# Editing a minibinder against a DUF5625 family protein

The target is a DUF5625 family protein from Lysobacter niastensis.

Target sequence: MKPMRPALTMGRAARVMAIAGLVAIGACTSGTPVPPLEQPIELKPGHRAHGRFAVREQDIYSIELLYPFDGQAQRSRAWTLAGGGKSPGAEATVRVTINEIRENGSRLLRHRDVPRPVLTSWGARALHAELTRLPLSPGLYTYDIRVLDASPQLREIPARVIVREAYRGK

Starting binder: EEEEEEFELRELMKSFFKYLLEKGVDLDFIHFDEAEKLFEEFLKEKGLSHEYYPLFFDPKSFEKAFRFFMEFFDEYYSKHYGESV

Here is the predicted structure of the unmutated complex.
């Protein structure tokens, strides 16, 4: 693998220069997840979900709470607690921190406290509450999602964090 | 009386679900703002905007409509996507 990376011709080098971080990051970041990615989070004060991710294509990305459900009853419970139907959900505040990983350290891109996250979208298998979105260029990043405060009721529903390409409408 | 209203709402939600399918909405990810916009357009096309105006502002009415909508959504999804890996 190592000889293949530097031996990947002028085309690879040109692509690295043109999409500079992407190809080089891809070669050096084997095993770093690429959106869409998700991990569990417990909605309990002090708990967090954090990790690294690589961006290969410049785009707008969103960080969301995702509430998976199995069946109508669980969906309805999550809907009520997570703030569906223009109603406020249970009390919660979630801190979102996004950094870009650079050779000389990290660069803060987002640091935001999101009170009472509300549902922004749904699908057949989960409800979604978008916490933030931002444009990202090819490169390496970290996310840190920390629960600052949460009603005990929120512990009743499974929750995950997802990083994905943001919904942009049609 | 109240049962008649619910029946009519269910029929409306079934029609709206079919409308969404015609518009090519992704059933794995639907943004509420887009769905609301499409519902407004749907009602306008049917001449029903005035009759169902409260659905846009009353959370309980919205939740009931969404619940009926999801009955048809779940049935359709299970039939067409329930066998996916």
């Amino acid at each position: 693998m190592k000889p293949m990376r530097p031996a990947l011709t002028m085309g690879r080098a040109a692509r690295v220069m043109a999409i500079a971080g992407l190809v080089a990051i891809g070669a050096c970041t084997s095993g770093t997840p690429v959106p869409p990615l998700e991990q569990p989070i417990e909605l309990k004060p002090g708990h967090r979900a954090h990790g690294r991710f690589a961006v290969r294509e410049q785009d707008i990305y969103s960080i969301e709470l995702l509430y998976p459900f199995d069946g109508q009853a669980q969906r309805s419970r999550a809907w009520t607690l997570a703030g569906g139907g223009k109603s406020p959900g249970a009390e919660a505040t979630v801190r979102v921190t996004i950094n870009e990983i650079r050779e000389n350290g990290s660069r803060l891109l987002r640091h935001r406290d999101v009170p009472r996250p509300v549902l922004t979208s749904w699908g057949a298998r989960a409800l979604h509450a978008e916490l933030t979105r931002l444009p990202l260029s090819p490169g390496l990043y970290t996310y840190d999602i920390r629960v600052l405060d949460a009603s005990p009721q929120l512990r009743e529903i499974p929750a995950r964090v997802i990083v994905r390409e943001a919904y942009r409408g049609k | 009386e109240e049962e008649e209203e619910e029946f009519e709402l269910r029929e409306l939600m079934k029609s709206f679900f079919k409308y969404l399918l015609e518009k090519g909405v992704d059933l794995d990810f639907i943004h509420f703002d887009e769905a609301e916009k499409l519902f407004e357009e749907f009602l306008k096309e049917k001449g029903l905007s005035h009759e169902y105006y409260p659905l846009f502002f009353d959370p309980k009415s919205f939740e009931k409509a969404f619940r009926f909508f999801m009955e048809f959504f779940d049935e359709y999804y299970s039939k067409h996507y329930g066998e996916s890996v």

All structures here are computer models, and every effect on binding is predicted from them, not measured.

## Trial 1: F32A/F56M/F62M

Predicted affinity for the target after F32A/F56M/F62M is greatly reduced. Binder F32, in helix 2, packs against target W79 and the L119–W122 stretch. Alanine keeps the backbone hydrogen bond to target T120 but packs only on that residue. In helix 4, binder M62 gives up the phenylalanine's contact with target W79, while position 56 is marginal either way. Stripping two rings from this hydrophobic surface probably explains the loss.

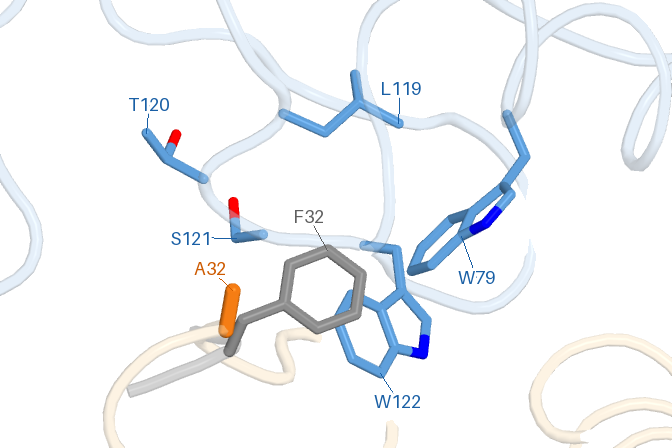
Binder F32A, old side chain gray and new orange, with target W79 and L119–W122 in blue. Only one of the repeated predictions is pictured each time, with dashes for its possible hydrogen bonds; the text counts only contacts that most of the models share.

## Trial 2: D28W/F29Y/D74Q

With D28W/F29Y/D74Q, the target is expected to find the binder a looser partner. Binder loop residue Y29 keeps the phenylalanine's packing and adds hydrogen bonds to target E64 and S121, while W28, like the aspartate, only grazes the target. In helix 4, neutral Q74 cannot keep the salt bridge to target R75, which may outweigh those gains.

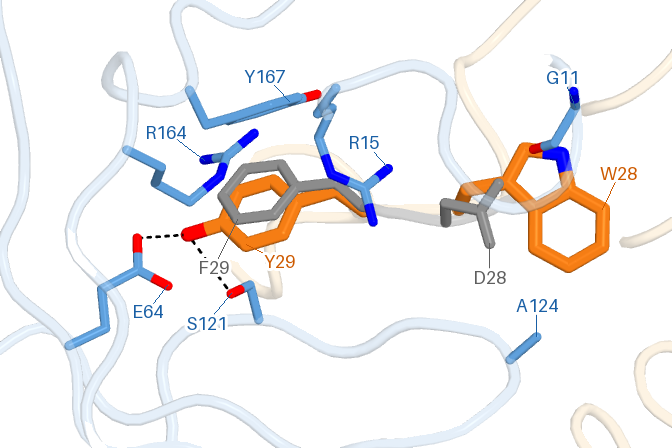
F29Y and D28W, with the old binder overlaid on the new pose, near target E64, S121, A124, R164 and Y167.

## Trial 3: F32Y/E34N

In the F32Y/E34N variant, the binder's predicted hold is much weaker. The parent's F32 lies against target W79 and W122, and its E34 against target Y167. The variant finds no reliable placement, so new contacts cannot be read. An added hydroxyl may fit poorly in the hydrophobic site around binder position 32.

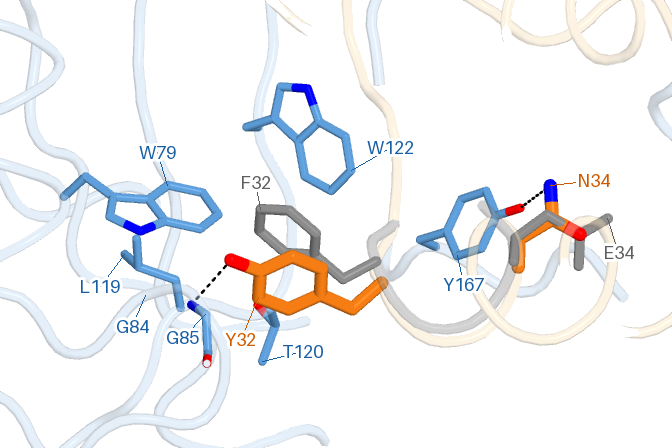
Binder F32Y and E34N with target W79, L119, T120, W122 and Y167.

## Trial 4: E36L/D74E/Y77F

The computed outcome of E36L/D74E/Y77F for target engagement is a loss. The binder shifts, and its salt bridges from position 36 to target K86 and from position 74 to target R75 disappear. Binder F77 also leaves target A124, where the tyrosine packs. Leucine cannot pair with lysine, but glutamate keeps its charge, so the break at 74 may follow from the shift.

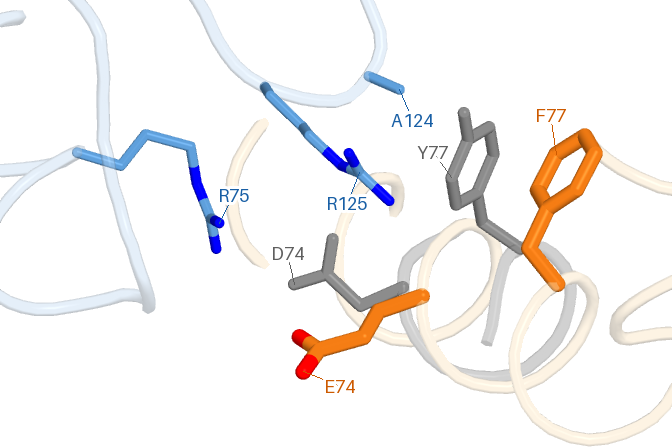
Binder Y77F and D74E with target R75, A124 and R125.

## Trial 5: E63K/F73R

Modelled affinity after E63K/F73R drops sharply, and no dependable pose emerges. In the parent's helix 4, E63 only brushes target W79, while F73 covers target G123 and A124. Arginine plausibly suits that small, nonpolar patch poorly, and both edits add positive charge near a face bearing target R75.

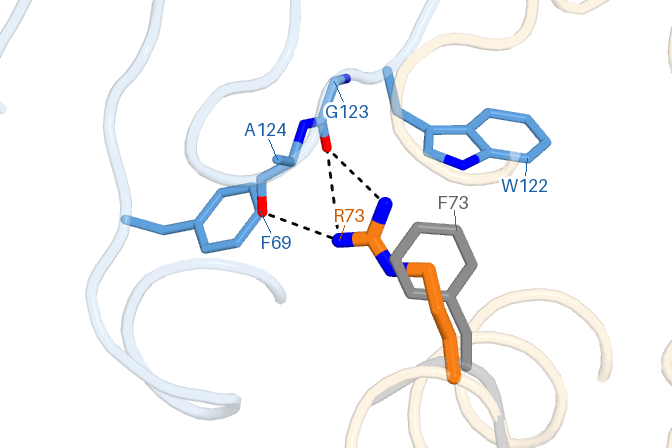
Binder F73R with target F69, W122, G123 and A124.

## Trial 6: F29A/I30A/F62S

If F29A/I30A/F62S is introduced, the target is predicted to find a far looser partner. Binder F29 spans target S121, H128, R164 and Y167, whereas alanine reaches only Y167. Binder A30 retains its packing and backbone hydrogen bond with target W122, but S62 nearly loses target W79 and G85. The pose moves, probably for want of the two rings.

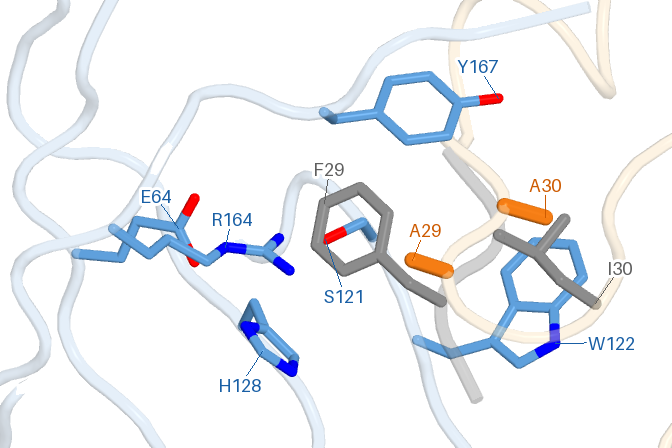
Binder F29A and I30A with target S121, W122, H128, R164 and Y167.

## Trial 7: F29L/F32L/E34L

The F29L/F32L/E34L variant has a much weaker computed hold. Binder L29 picks up target W122 but loses R164 and Y167, and binder L34 hardly reaches that tyrosine. Binder L32 keeps most of its neighbours, losing target S121. Hydrophobicity alone seems insufficient: leucine lacks a ring's flat face, and target Y167 is left less covered.

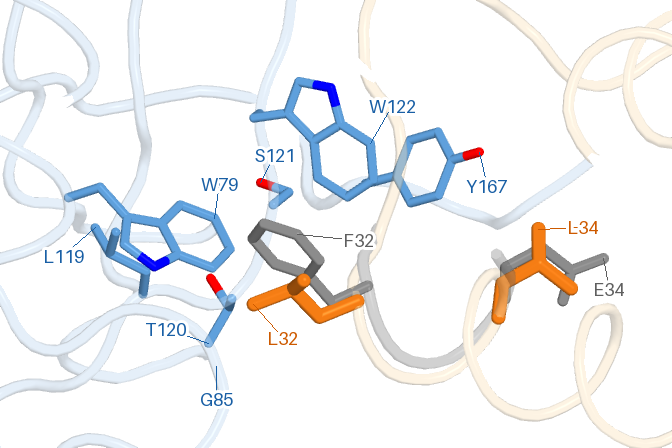
Binder F32L and E34L with target W79, L119–W122 and Y167.

## Trial 8: H31S/E63H

For engagement of the target, H31S/E63H brings a predicted improvement. In the binder's loop, S31 stays against target Y167 but gives up the histidine's packing on target T120 and S121 and its hydrogen bond to the T120 backbone. Binder H63 packs on target S76 and W79, a helix the glutamate scarcely touches. That ring contact is a plausible source of the gain, though neither edit is tested alone. Both carry forward into the new parent.

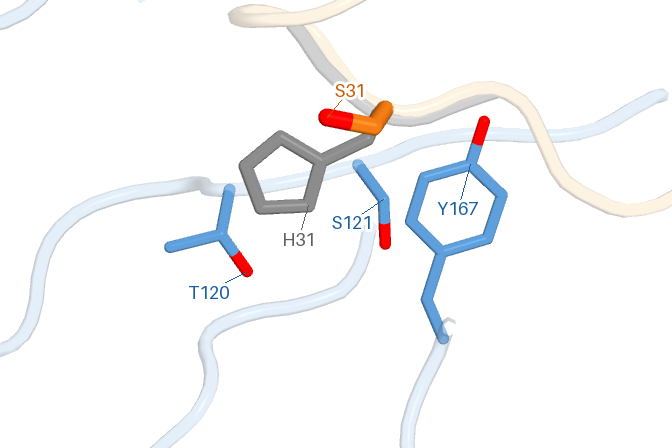
Binder H31S with target T120, S121 and Y167.

## Trial 9: S31L/H63M/Y77V

Predicted affinity after S31L/H63M/Y77V is greatly reduced. Binder L31 and V77 keep their respective partners, target Y167 and A124, but M63 loses the histidine's contacts with target S76 and W79. The pose shifts, pulling binder F62 off target W79 and G85, and binder A35 off target W122. Weaker packing around the tryptophans probably matters most.

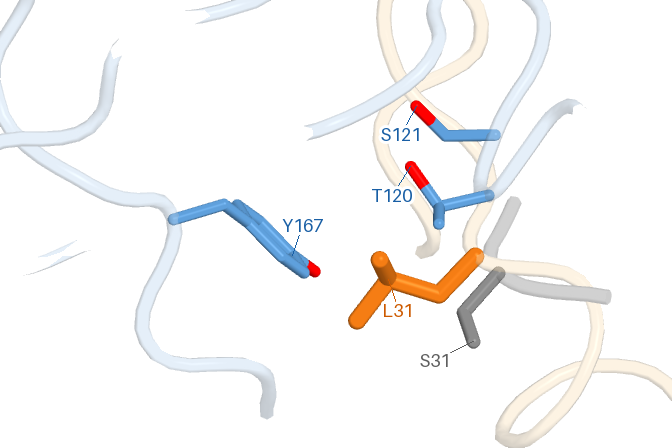
Binder S31L with target T120, S121 and Y167.

## Trial 10: F32L/P59L

Given F32L/P59L, the target is expected to find the binder a much looser partner. No trustworthy pose is obtained. The parent's P59 merely skims target S87, whereas its F32 is central. A poorer fit at 32 is a likely cause, although replacing proline could also disturb helix 4.

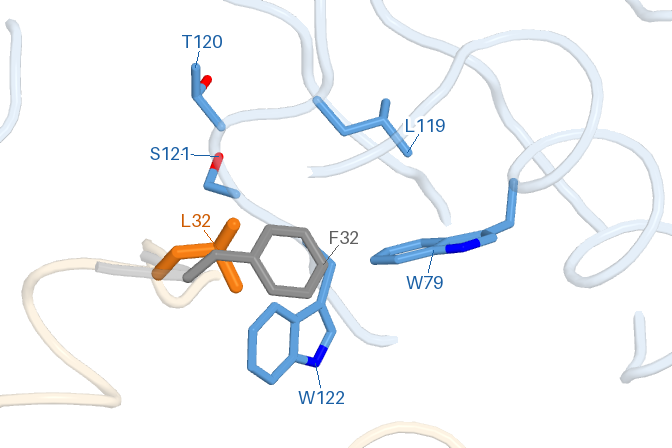
Binder F32L with target W79 and L119–W122.

## Trial 11: E34D/F56L/F62Y

In the E34D/F56L/F62Y variant, the binder's modelled hold is stronger. Where binder E34 only packs on target Y167, the shorter D34 also hydrogen-bonds to it, packs on target K170 and bonds to that residue's backbone. Binder Y62 preserves the ring contacts with target W79 and G85, and L56 stays peripheral.

Elsewhere, the binder's S31 backbone bonds to target Y167, and binder F29 and F66 reach target W122 and L127 respectively. The backbone bond from binder L27 to target A124 is lost, so it appears dispensable. The polar network around D34 may drive the gain, but it is not isolated. All three edits join the parent.

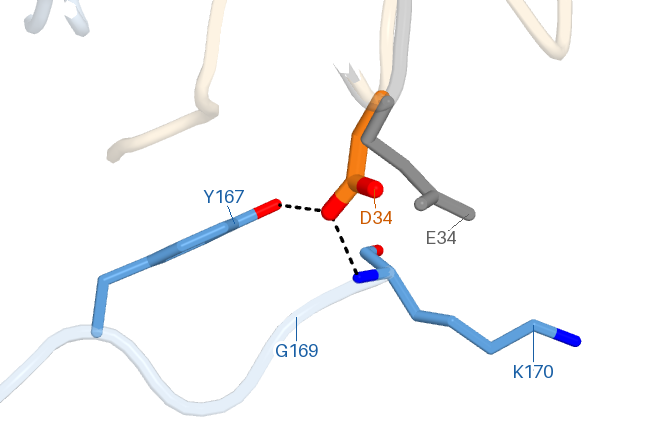
Binder E34D with target Y167, G169 and K170.

## Trial 12: D28E/I30M/R67E

The predicted outcome of D28E/I30M/R67E is essentially no change. Binder M30 keeps the isoleucine's contacts with target W122 and extends to K170, while E28 remains marginal. Reversing the charge at binder position 67 yields a salt bridge to target R75 and a hydrogen bond to S76. Binder S31 loses its bond to target Y167, perhaps offsetting these additions. The parent stays.

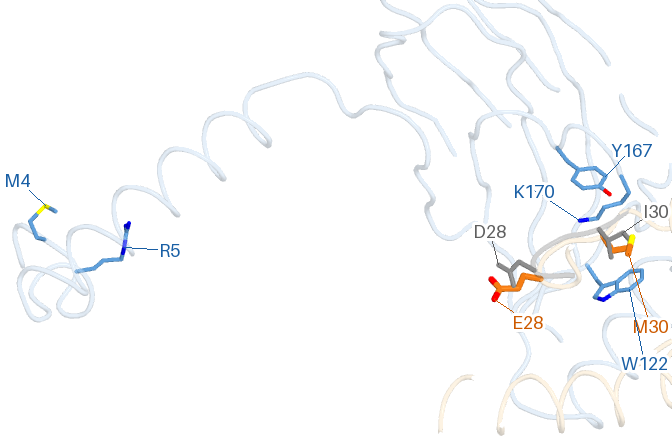
Binder I30M and D28E with target W122, Y167 and K170.

## Trial 13: D28E/F29H/I30M

Computed affinity after D28E/F29H/I30M is about the same. Binder E28 and M30 behave as in trial 12. Binder H29 retains most of the phenylalanine's packing and hydrogen-bonds to target S121, R164 and, through its backbone, K170. A polar ring seems acceptable in this partly polar site, but the edits are not kept.

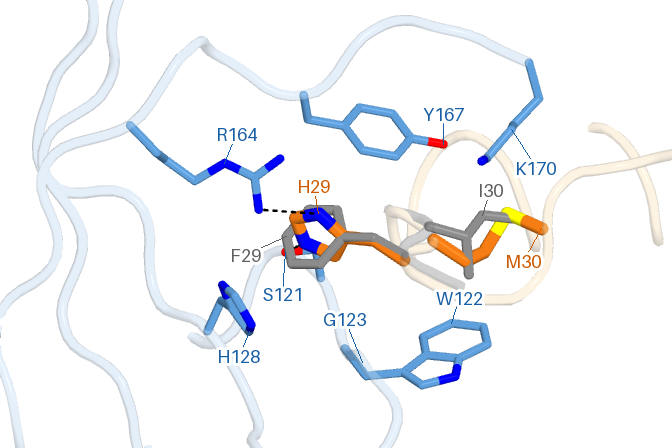
Binder F29H and I30M with target S121, W122, H128, R164, Y167 and K170.

## Trial 14: F32Y/Y62L/E71Q

With F32Y/Y62L/E71Q, the target is predicted to find a looser partner. Binder Y32 stays on target T120 and W122 but leaves W79, L119 and S121. Binder L62 also loses target W79, keeping only G85. A new hydrogen bond from binder Q71 to target Q72 apparently cannot make up for uncovering the tryptophan.

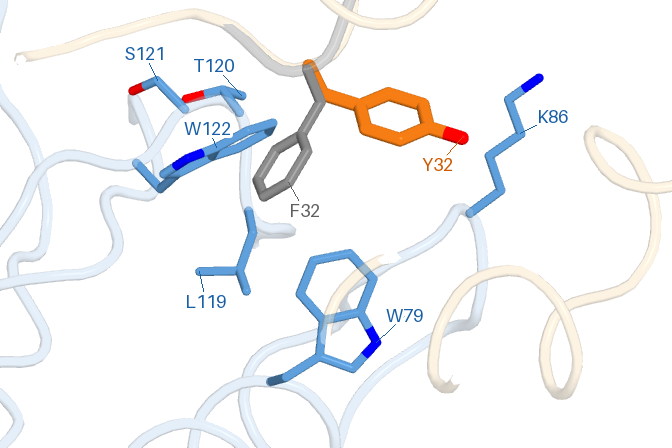
Binder F32Y with target W79, K86 and L119–W122.

## Trial 15: F32V/F73L

The F32V/F73L variant's expected hold is far weaker. Binder V32 keeps its backbone bond to target T120, but the short side chain no longer reaches target W79, L119 or S121. Binder L73 all but leaves target A124, and binder F29 and F69 come off target W122. Smaller side chains seem to loosen the surrounding packing too.

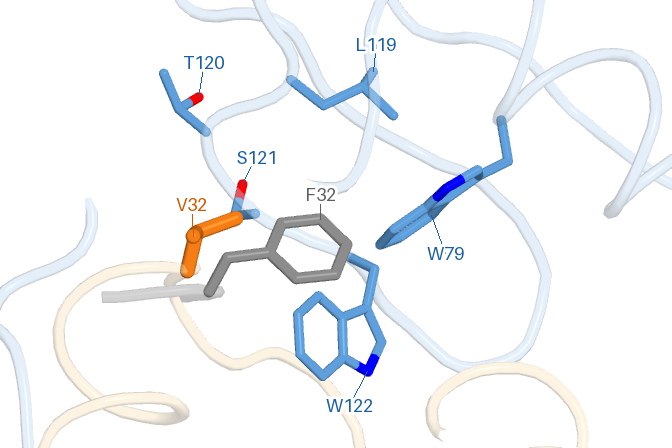
Binder F32V with target W79 and L119–W122.

## Trial 16: D74E/Y81G

For target engagement, D74E/Y81G makes little predicted difference. Binder E74 maintains the salt bridge to target R75, and binder position 81 has no lasting contact before or after. Either acid appears to serve at 74, which points to the other edits for the loss in trial 4. The parent is unchanged.

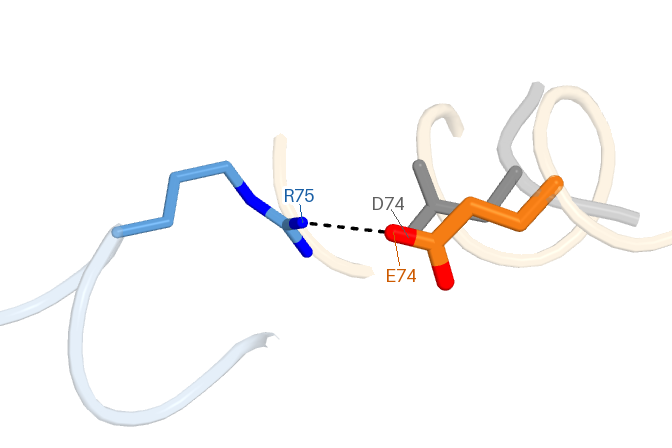
Binder D74E with target R75.

## Trial 17: F29R/F32Y/Y62W

Modelled affinity after F29R/F32Y/Y62W falls steeply. Binder R29 gains a salt bridge to target E64 and a hydrogen bond to S121, but loses W122 and brings positive charge close to target R164. Binder Y32 and W62 both lose target W79, and binder H63 leaves target S76. Charge repulsion and poorly fitting larger rings may both contribute.

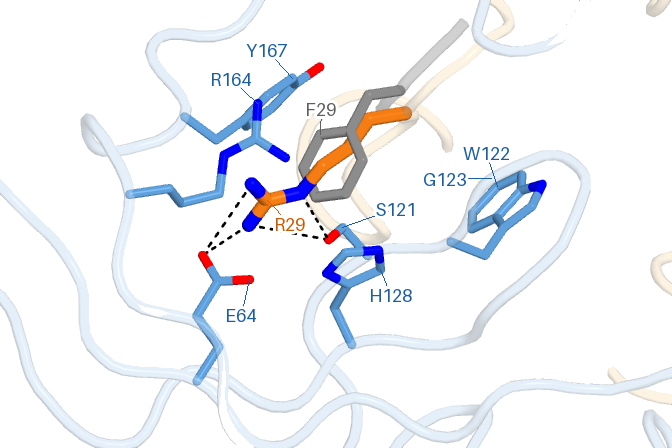
Binder F29R with target E64, S121, W122, H128, R164 and Y167.

## The best design

The best design comes from trial 11 and carries H31S/E34D/F56L/F62Y/E63H. It is predicted to bind far better than the starting binder, with a confidently modelled interface.

Final binder: EEEEEEFELRELMKSFFKYLLEKGVDLDFISFDDAEKLFEEFLKEKGLSHEYYPLLFDPKSYHKAFRFFMEFFDEYYSKHYGESV

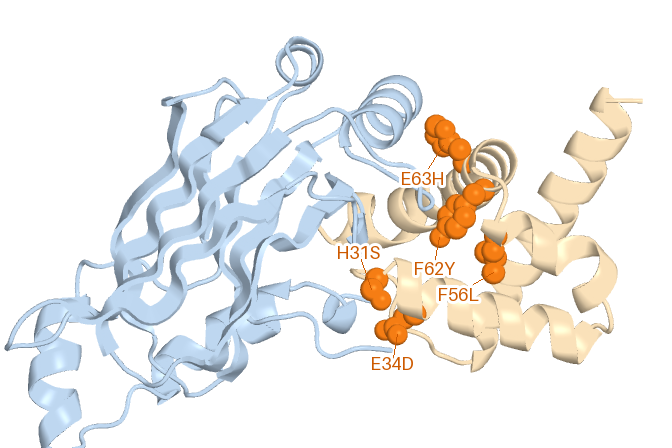
The final complex, target pale blue and binder pale orange, with side chains that differ from the start as orange spheres.

## What this target wants

The predictions favor hydrophobic, largely aromatic cover for target W79 and W122. Binder F32 touches both, and every variant replacing it fares worse, though always alongside other edits. Binder F66 also spans both, with A35, F69 and M70 against W122. Phenylalanine or tyrosine at binder position 62 and histidine at 63 pack on W79, while binder F73 covers target A124.

Backbone hydrogen bonds from binder positions 30 and 32 attach to the target strand at W122 and T120. Nearby, the models favor phenylalanine or histidine at binder position 29, accept isoleucine or methionine at 30, and place S31 and D34 against target Y167, with D34 also reaching K170. Acids at binder positions 36 and 74 pair with target K86 and R75.

The predictions argue against uncovering target W79, trading the binder's interface phenylalanines for aliphatic residues or arginine, and removing those acids. Extra polar contacts do not appear to compensate for lost ring packing.